# Reading the interface of a methyltransferase minibinder

The starting design is a helical minibinder of 71 residues, set against leucine carboxyl methyltransferase from Aeoliella.

Target: MAAIGWFGYARLAYFSQPQHERMLYKQIRKQPPQRIVEVGIGSTERAVQLIRVAQRYRTDSPISYTGFDCFEERPAGAAPLPLIHAHRQLQLTGARVRLVPGFPAATLPQLANSLQRTDMMLISSDVDDASLEKAWFYMPRMCHEQTLVLRELRVSDEQSRFELISQAELQRRAEVRTKRAA

Starting binder: DDDDDLYRAFEEFAREFREALRRGDPEAIRRLIRRLRRRFKGNSDLEETIRFYVNHETDRYRRRFRSALAS

This is the structural model for those sequences.
């Protein structure tokens, strides 16, 4: 797949739909990630664009992408995400791709120690905070001081936004879960 | 192309693996995993995703088997 050009970046950052995703591409340009994690894959198309923008601005190493999703086991009424097809589409970017099937609350704790030094982590609005309960405890160990943690929030039926979660806030969320367990 | 063949092989493996799990046929499972390892040798990213898939499907079938015995 050919590298995205400046006009391709500009289309994503300033003209693409949905509008709330434009900030993702701007953040990637500002602080190009190498290691990307999605907790709840928004869509394969979005993941491809995230990787392509990262590749344009991070030329010193291959991009790695790890996606956590239920895939074909998404609830009835949700569009299924076929795992094999998604992997094929993401592999066309040339990034190093890992797709992890299952509920992220169960799978993320199992892989957190292997995902240290994640540069960018996106948490989809399709994965609510309660469903991640125990997994919140494991997220700080995946991060470094500059890790961008972005939480997608559904504001209405037609509007979503991304919220940046600071490392301090991420640590507080992890501590709330452990205090309940103690 | 070669990538299309790999993903087709993965889809066929997935079908056969689920059937072998359903039958409870350990020899079939061992043969399938050995065949898969040979087919995907050298493609480390796909090997990792396949390993996650195999572990997930095995665990899912164990839970269903346990539930059926309890009923």
């Amino acid at each position: 797949m050919a590298a995205i050009g400046w006009f391709g970046y500009a289309r994503l950052a300033y003209f693409s739909q949905p509008q709330h995703e434009r900030m993702l591409y701007k953040q990637i340009r500002k602080q190009p990630p190498q290691r990307i994690v999605e907790v709840g894959i928004g869509s394969t198309e979005r993941a491809v664009q995230l990787i392509r923008v990262a590749q344009r601005y991070r030329t010193d190493s291959p991009i790695s992408y790890t996606g956590f999703d239920c895939f074909e086991e998404r609830p009835a009424g949700a569009a299924p995400l076929p795992l094999i097809h998604a992997h094929r589409q993401l592999q066309l970017t040339g990034a190093r791709v890992r797709l992890v099937p299952g509920f992220p609350a169960a799978t993320l704790p199992q892989l957190a120690n292997s995902l240290q030094r994640t540069d960018m982590m996106l948490i989809s609005s399709d994965v609510d905070d309660a469903s991640l309960e125990k997994a919140w405890f494991y997220m700080p160990r995946m991060c470094h001081e500059q890790t961008l943690v972005l939480r997608e929030l559904r504001v209405s039926d037609e509007q979503s936004r991304f919220e940046l979660i600071s490392q301090a806030e991420l640590q507080r969320r992890a501590e709330v879960r452990t205090k309940r367990a103690a | 192309d070669d990538d299309d063949d790999l993903y087709r092989a993965f889809e066929e493996f997935a079908r056969e693996f689920r059937e072998a799990l359903r039958r409870g046929d350990p020899e079939a499972i061992r043969r399938l995993i050995r065949r898969l390892r040979r087919r995907f040798k050298g493609n480390s990213d796909l090997e990792e995703t396949i390993r996650f898939y195999v572990n997930h499907e095995t665990d899912r079938y164990r839970r269903r088997f346990r539930s059926a015995l309890a009923s």

All structures here are computed, and every verdict on binding comes from a prediction rather than a measurement.

From the binder's first helix, Tyr7, Phe10 and Glu11 rest against the target helix carrying Ile84 and His87, while Asp4 pairs with target Arg88. The binder's third helix follows a target strand: Asp45 meets Arg96 and Val97, Glu48 pairs with Arg98, and Thr49 hydrogen-bonds to His87 and the Leu99 backbone. Farther along, binder Phe52 covers target Arg98, Val100 and Leu111, and binder His56 and Arg60 reach Glu73 in a target loop.

Each trial mutates the best design so far and is compared with it. Only improvements are carried forward.

## Trial 1: p.Glu48Asp/p.Tyr53Lys

Q: What follows from a shorter acid and a new lysine in helix 3?

A: Predicted binding is weaker, and no reliable pose emerges. Glu48 had a salt bridge to target Arg98, which aspartate may struggle to reach. Tyr53 only grazed target Pro101. Either mutation could be responsible.

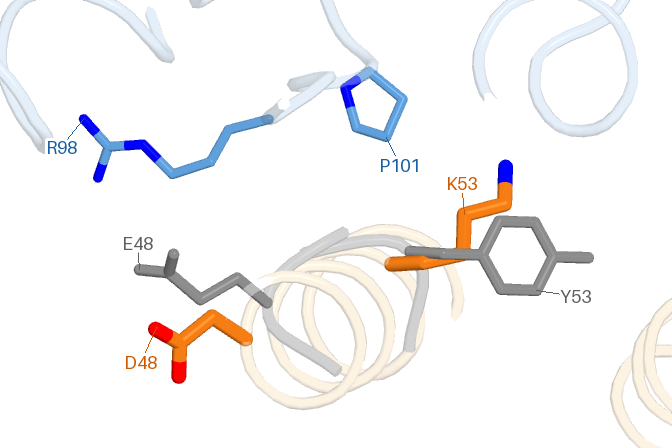
The p.Glu48Asp/p.Tyr53Lys variant overlaid on the earlier pose near Arg98 and Pro101, with old side chains gray, new ones orange and target residues blue. Only one of the repeated predictions is pictured each time, with dashes for its possible hydrogen bonds; the text goes by what most predictions agree on, which may be fewer bonds.

## Trial 2: p.Asp45Asn

Q: How does an amide compare with an acid early in helix 3?

A: It is predicted to strengthen binding, and is kept. Asn45 stays against target Arg96, trades a hydrogen bond with the Val97 backbone for one with the Ala95 backbone, and bonds to Gln91. Unlike aspartate, its side chain can donate hydrogen bonds, which may outweigh the accompanying loss of binder Glu48's salt bridge.

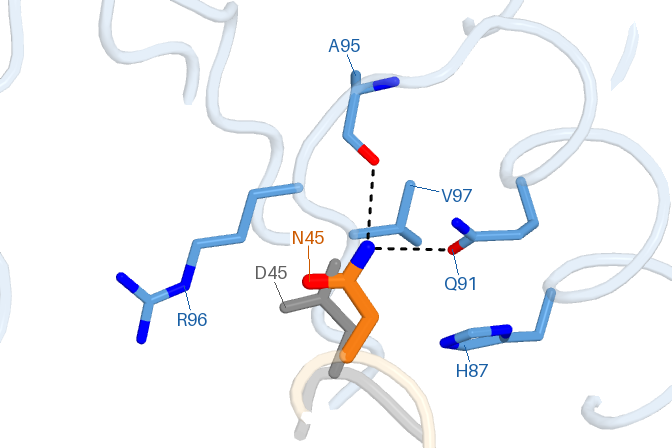
The p.Asp45Asn site with target Gln91, Ala95, Arg96 and Val97.

## Trial 3: p.Glu11Arg/p.Glu57Ala

Q: What if helices 1 and 3 each give up a glutamate?

A: The pair is predicted to be severely damaging, leaving the binder's placement uncertain. Glu11 lay against target Ile84, whereas Glu57 had no lasting contact. That casts suspicion on the charge reversal at 11, without proving it responsible.

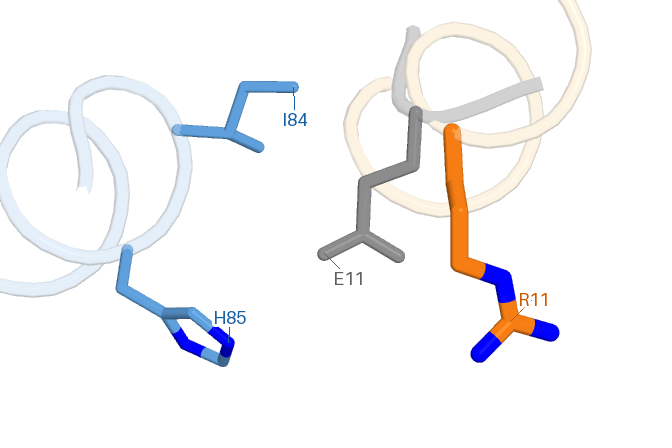
The p.Glu11Arg mutation overlaid on the earlier pose beside target Ile84 and His85.

## Trial 4: p.Ala14Arg/p.Ile50Phe

Q: How do larger side chains fare in helices 1 and 3?

A: Predicted binding is much stronger, and both mutations stay. Ala14 only brushed target Ile84; arginine lies along it and forms a salt bridge with Glu72. Binder Asn45 also gains hydrogen bonds involving target His87 and Val97. Position 50 makes no steady contact either way, though an indirect contribution remains possible.

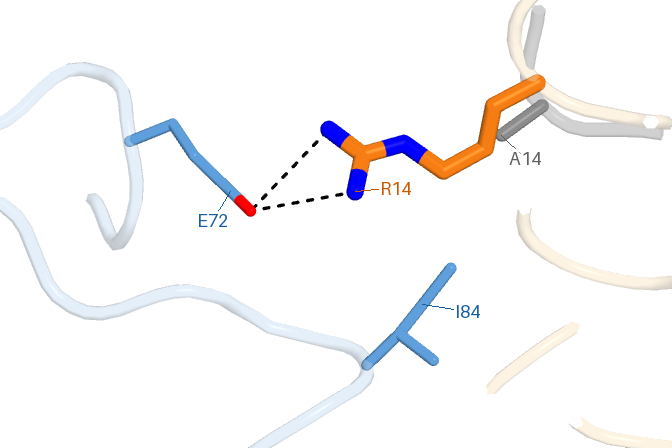
The p.Ala14Arg site with target Glu72 and Ile84.

## Trial 5: p.Arg14Tyr/p.Phe52Met

Q: What happens with tyrosine in helix 1 and methionine in helix 3?

A: The variant underperforms badly in silico, with no dependable pose. Tyrosine cannot reproduce Arg14's salt bridge to target Glu72, and flexible methionine may cover target Val100 and Leu111 less well than Phe52's flat ring.

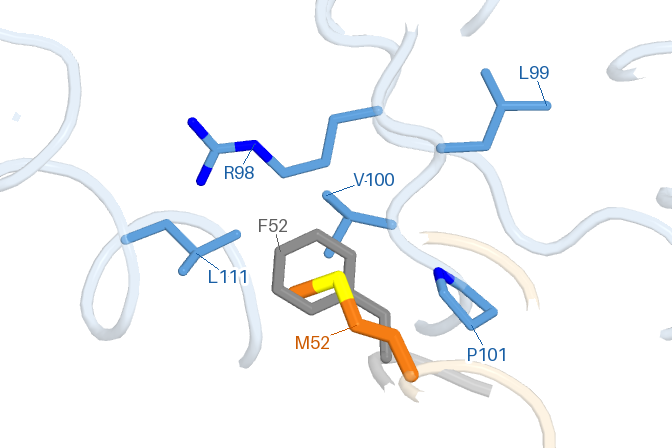
The p.Phe52Met site with target Arg98, Val100 and Leu111.

## Trial 6: p.Phe10Pro/p.Thr49Ile

Q: What do proline in helix 1 and isoleucine in helix 3 do?

A: They are predicted to weaken binding sharply, and docking becomes uncertain. Proline removes the ring touching target Ile84 and may distort the helix. Isoleucine lacks the hydroxyl of Thr49, which bonded to target His87 and the Leu99 backbone.

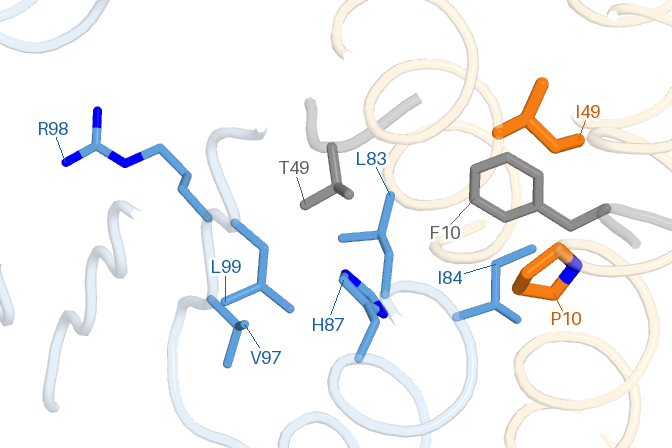
The p.Phe10Pro/p.Thr49Ile variant overlaid on the earlier pose near target Ile84, His87 and Leu99.

## Trial 7: p.Leu46Val/p.Phe52Trp

Q: What if one hydrophobic residue in helix 3 shrinks and another grows?

A: Predicted binding is far weaker, without a trustworthy pose. Valine may fall short of target His87, which Leu46 touched, and tryptophan may be too bulky for Phe52's place. Their effects cannot be separated.

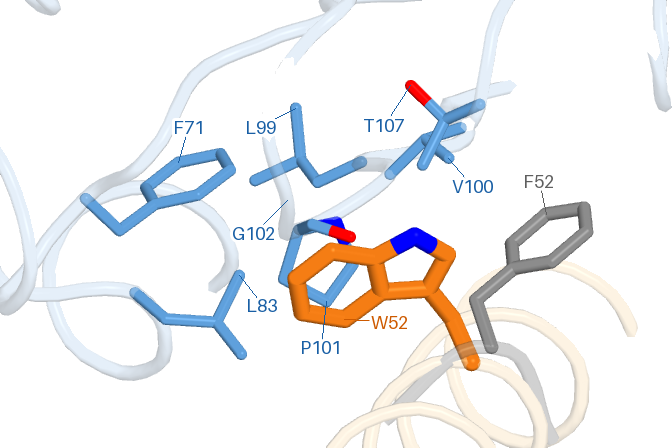
The p.Phe52Trp mutation overlaid on the earlier pose near target Leu99, Val100 and Pro101.

## Trial 8: p.Asp3Glu/p.Ser44Pro

Q: How do a longer acid in helix 1 and proline at the start of helix 3 fare?

A: This combination is predicted to be advantageous and carries forward. Asp3 had no steady partner, but glutamate reaches target Gln91 with a hydrogen bond. Neither residue at 44 holds a target contact. Proline often suits a helix's first turn, so both mutations might contribute.

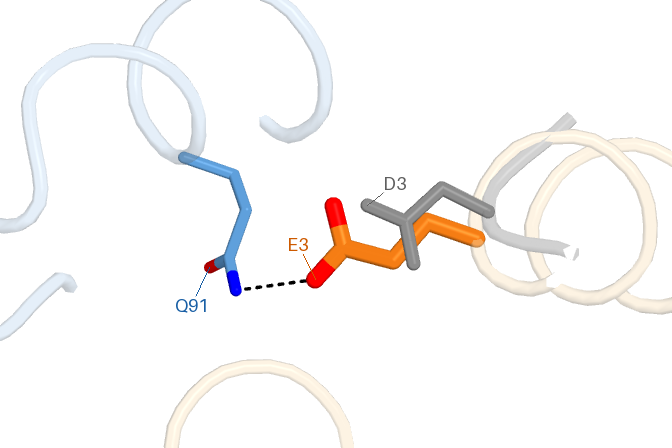
The p.Asp3Glu site with target Gln91.

## Trial 9: p.Glu3Asp/p.Glu48Lys

Q: What comes of restoring aspartate in helix 1 while reversing a charge in helix 3?

A: The result is predicted to be highly damaging, and its pose is unresolved. Aspartate is probably too short for Glu3's bond to target Gln91. Lysine brings positive charge where Glu48 touched target Arg98, plausibly causing repulsion.

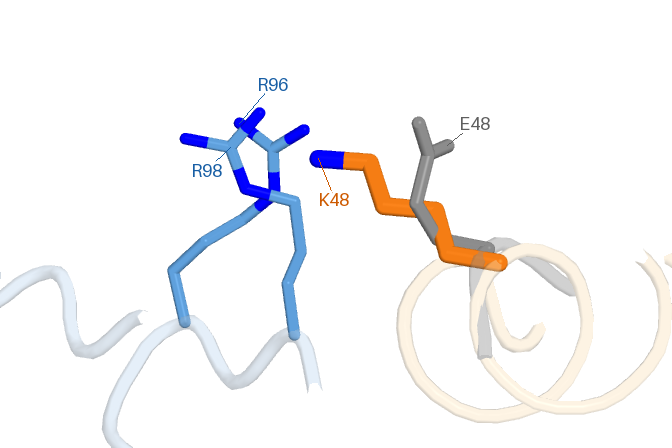
The p.Glu48Lys mutation overlaid on the earlier pose near target Arg96 and Arg98.

## Trial 10: p.Phe52Asn

Q: How does a small polar residue compare with a ring in helix 3?

A: Alone, it is predicted to weaken binding greatly. Asn52 bonds to the target's Leu99 backbone and still touches Val100, but loses Arg98 and Leu111. Binder Glu3 also releases target Gln91. A hydrogen bond apparently cannot replace the ring's broad nonpolar contact.

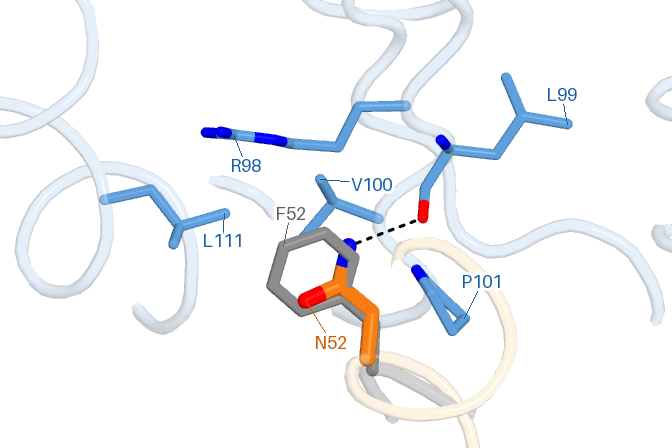
The p.Phe52Asn site with target Arg98, Leu99, Val100 and Leu111.

## Trial 11: p.Phe52Asn/p.Phe65Ala

Q: What if that asparagine comes with an alanine late in helix 3?

A: Again the variant falls far short in silico. Asn52 makes the same contacts, Glu3 again loses its bond, and position 65 has no steady target partner before or after. The previous trial shows that Asn52 suffices for a large predicted loss.

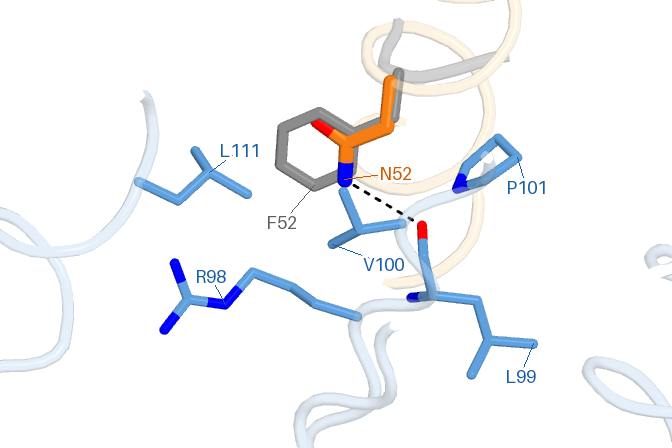
The p.Phe52Asn site in the double mutant, with target Arg98, Val100 and Leu111.

## Trial 12: p.Phe13Tyr/p.Arg60Lys

Q: What do conservative swaps in helices 1 and 3 achieve?

A: Predicted binding is weaker. Lys60 preserves arginine's salt bridge with target Glu73, and position 13 stays out of steady contact. Binder Glu3 loses its bond to target Gln91, but contacts at the mutated sites do not explain the decline.

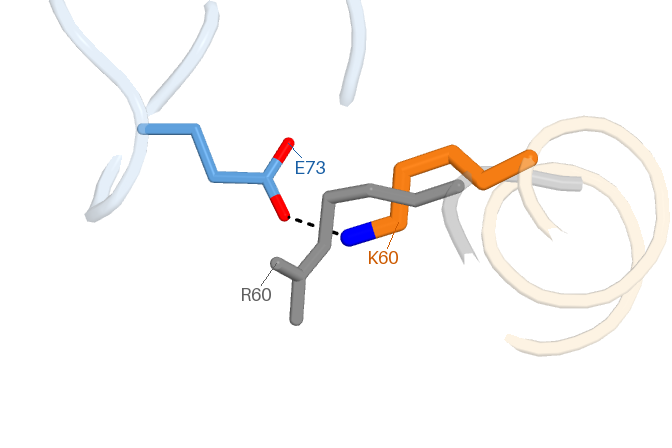
The p.Arg60Lys site with target Glu73.

## Trial 13: p.Phe10Leu/p.Arg60Asn

Q: How do smaller residues in helices 1 and 3 perform?

A: They are predicted to be very damaging, and no convincing pose remains. Leucine offers target Ile84 less surface than Phe10 did, while neutral asparagine cannot replace Arg60's salt bridge to target Glu73. Either loss could matter.

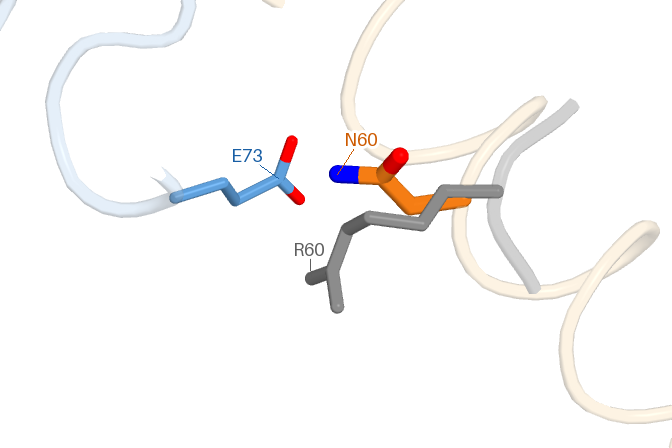
The p.Arg60Asn mutation overlaid on the earlier pose beside target Glu73.

## Trial 14: p.Glu3Trp/p.His56Lys

Q: What follows from tryptophan in helix 1 and lysine in helix 3?

A: The design underperforms in silico. Trp3 gives up the hydrogen bond to target Gln91 and spreads across Ile84, His87, Arg88 and Gln91. Lys56 turns histidine's hydrogen bond with target Glu73 into a salt bridge but drops the Pro101 backbone bond. Meanwhile, binder Tyr7 loses target His87 and Arg88, and binder Glu11 nears the like-charged target Glu72. Helix 1 seems to shift, perhaps costing more than the new contacts provide.

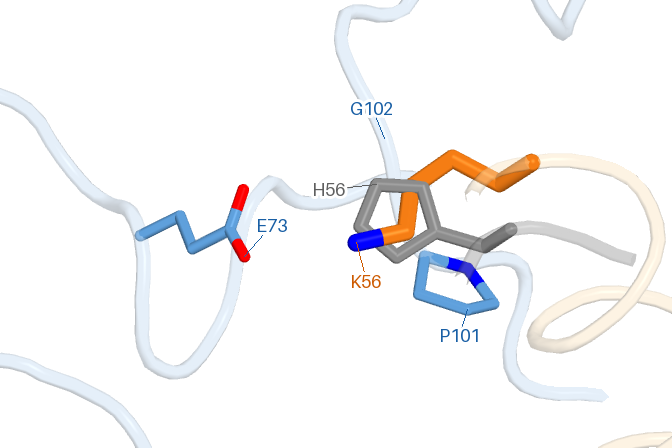
The p.His56Lys site with target Glu73, Pro101 and Gly102.

## Trial 15: p.Phe40Leu/p.Glu48Gly

Q: What about leucine in helix 2 with glycine in helix 3?

A: Together they are predicted to weaken binding. Glycine gives up Glu48's contact with target Arg98 and may loosen the helix, although binder Thr49 gains contact with target Leu83. Position 40 has no steady target contact, so any effect there is probably indirect.

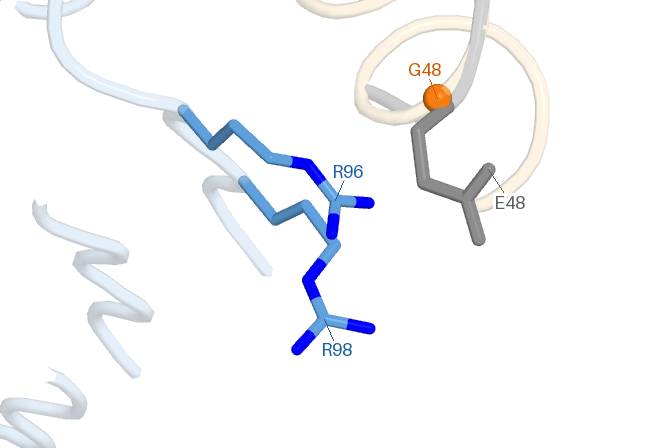
The p.Glu48Gly site with target Arg96 and Arg98.

## The best design and what the target wants

The best design overall comes from trial 8 and carries p.Asp3Glu/p.Ala14Arg/p.Ser44Pro/p.Asp45Asn/p.Ile50Phe. Its predicted binding is much stronger than the starting design's, and its interface is confidently modelled.

Final binder: DDEDDLYRAFEEFRREFREALRRGDPEAIRRLIRRLRRRFKGNPNLEETFRFYVNHETDRYRRRFRSALAS

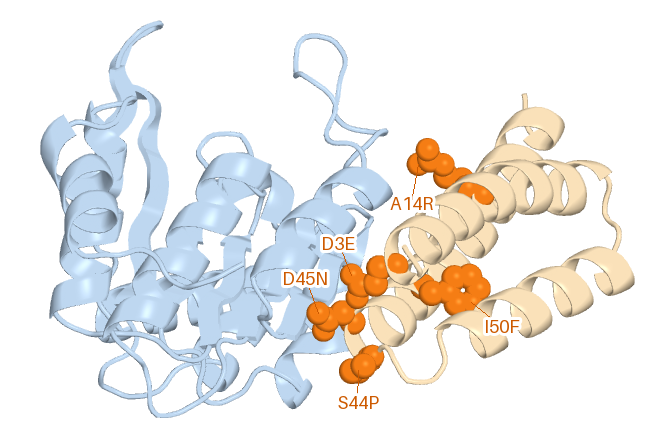
The final complex, with target pale blue, binder pale orange and side chains differing from the start as orange spheres.

The predictions most clearly favor asparagine over aspartate at binder position 45, bonding to target Gln91 and nearby backbone, and phenylalanine at 52, covering target Arg98, Val100 and Leu111. Single mutations support both choices.

Paired mutations give more tentative support elsewhere. Along the target helix, the predictions favor binder Glu3 reaching Gln91, Phe10 and Glu11 against Ile84, and Leu46 and Thr49's hydroxyl at His87, with Tyr7 left undisturbed. The target's acidic Glu72 and Glu73 suit arginines at binder positions 14 and 60, alongside hydrogen-bonding His56, while target Arg98 suits binder Glu48.

The predictions argue against replacing Phe52, placing proline within helix 1, putting positive charge beside target Arg98, and adding bulk that displaces established contacts.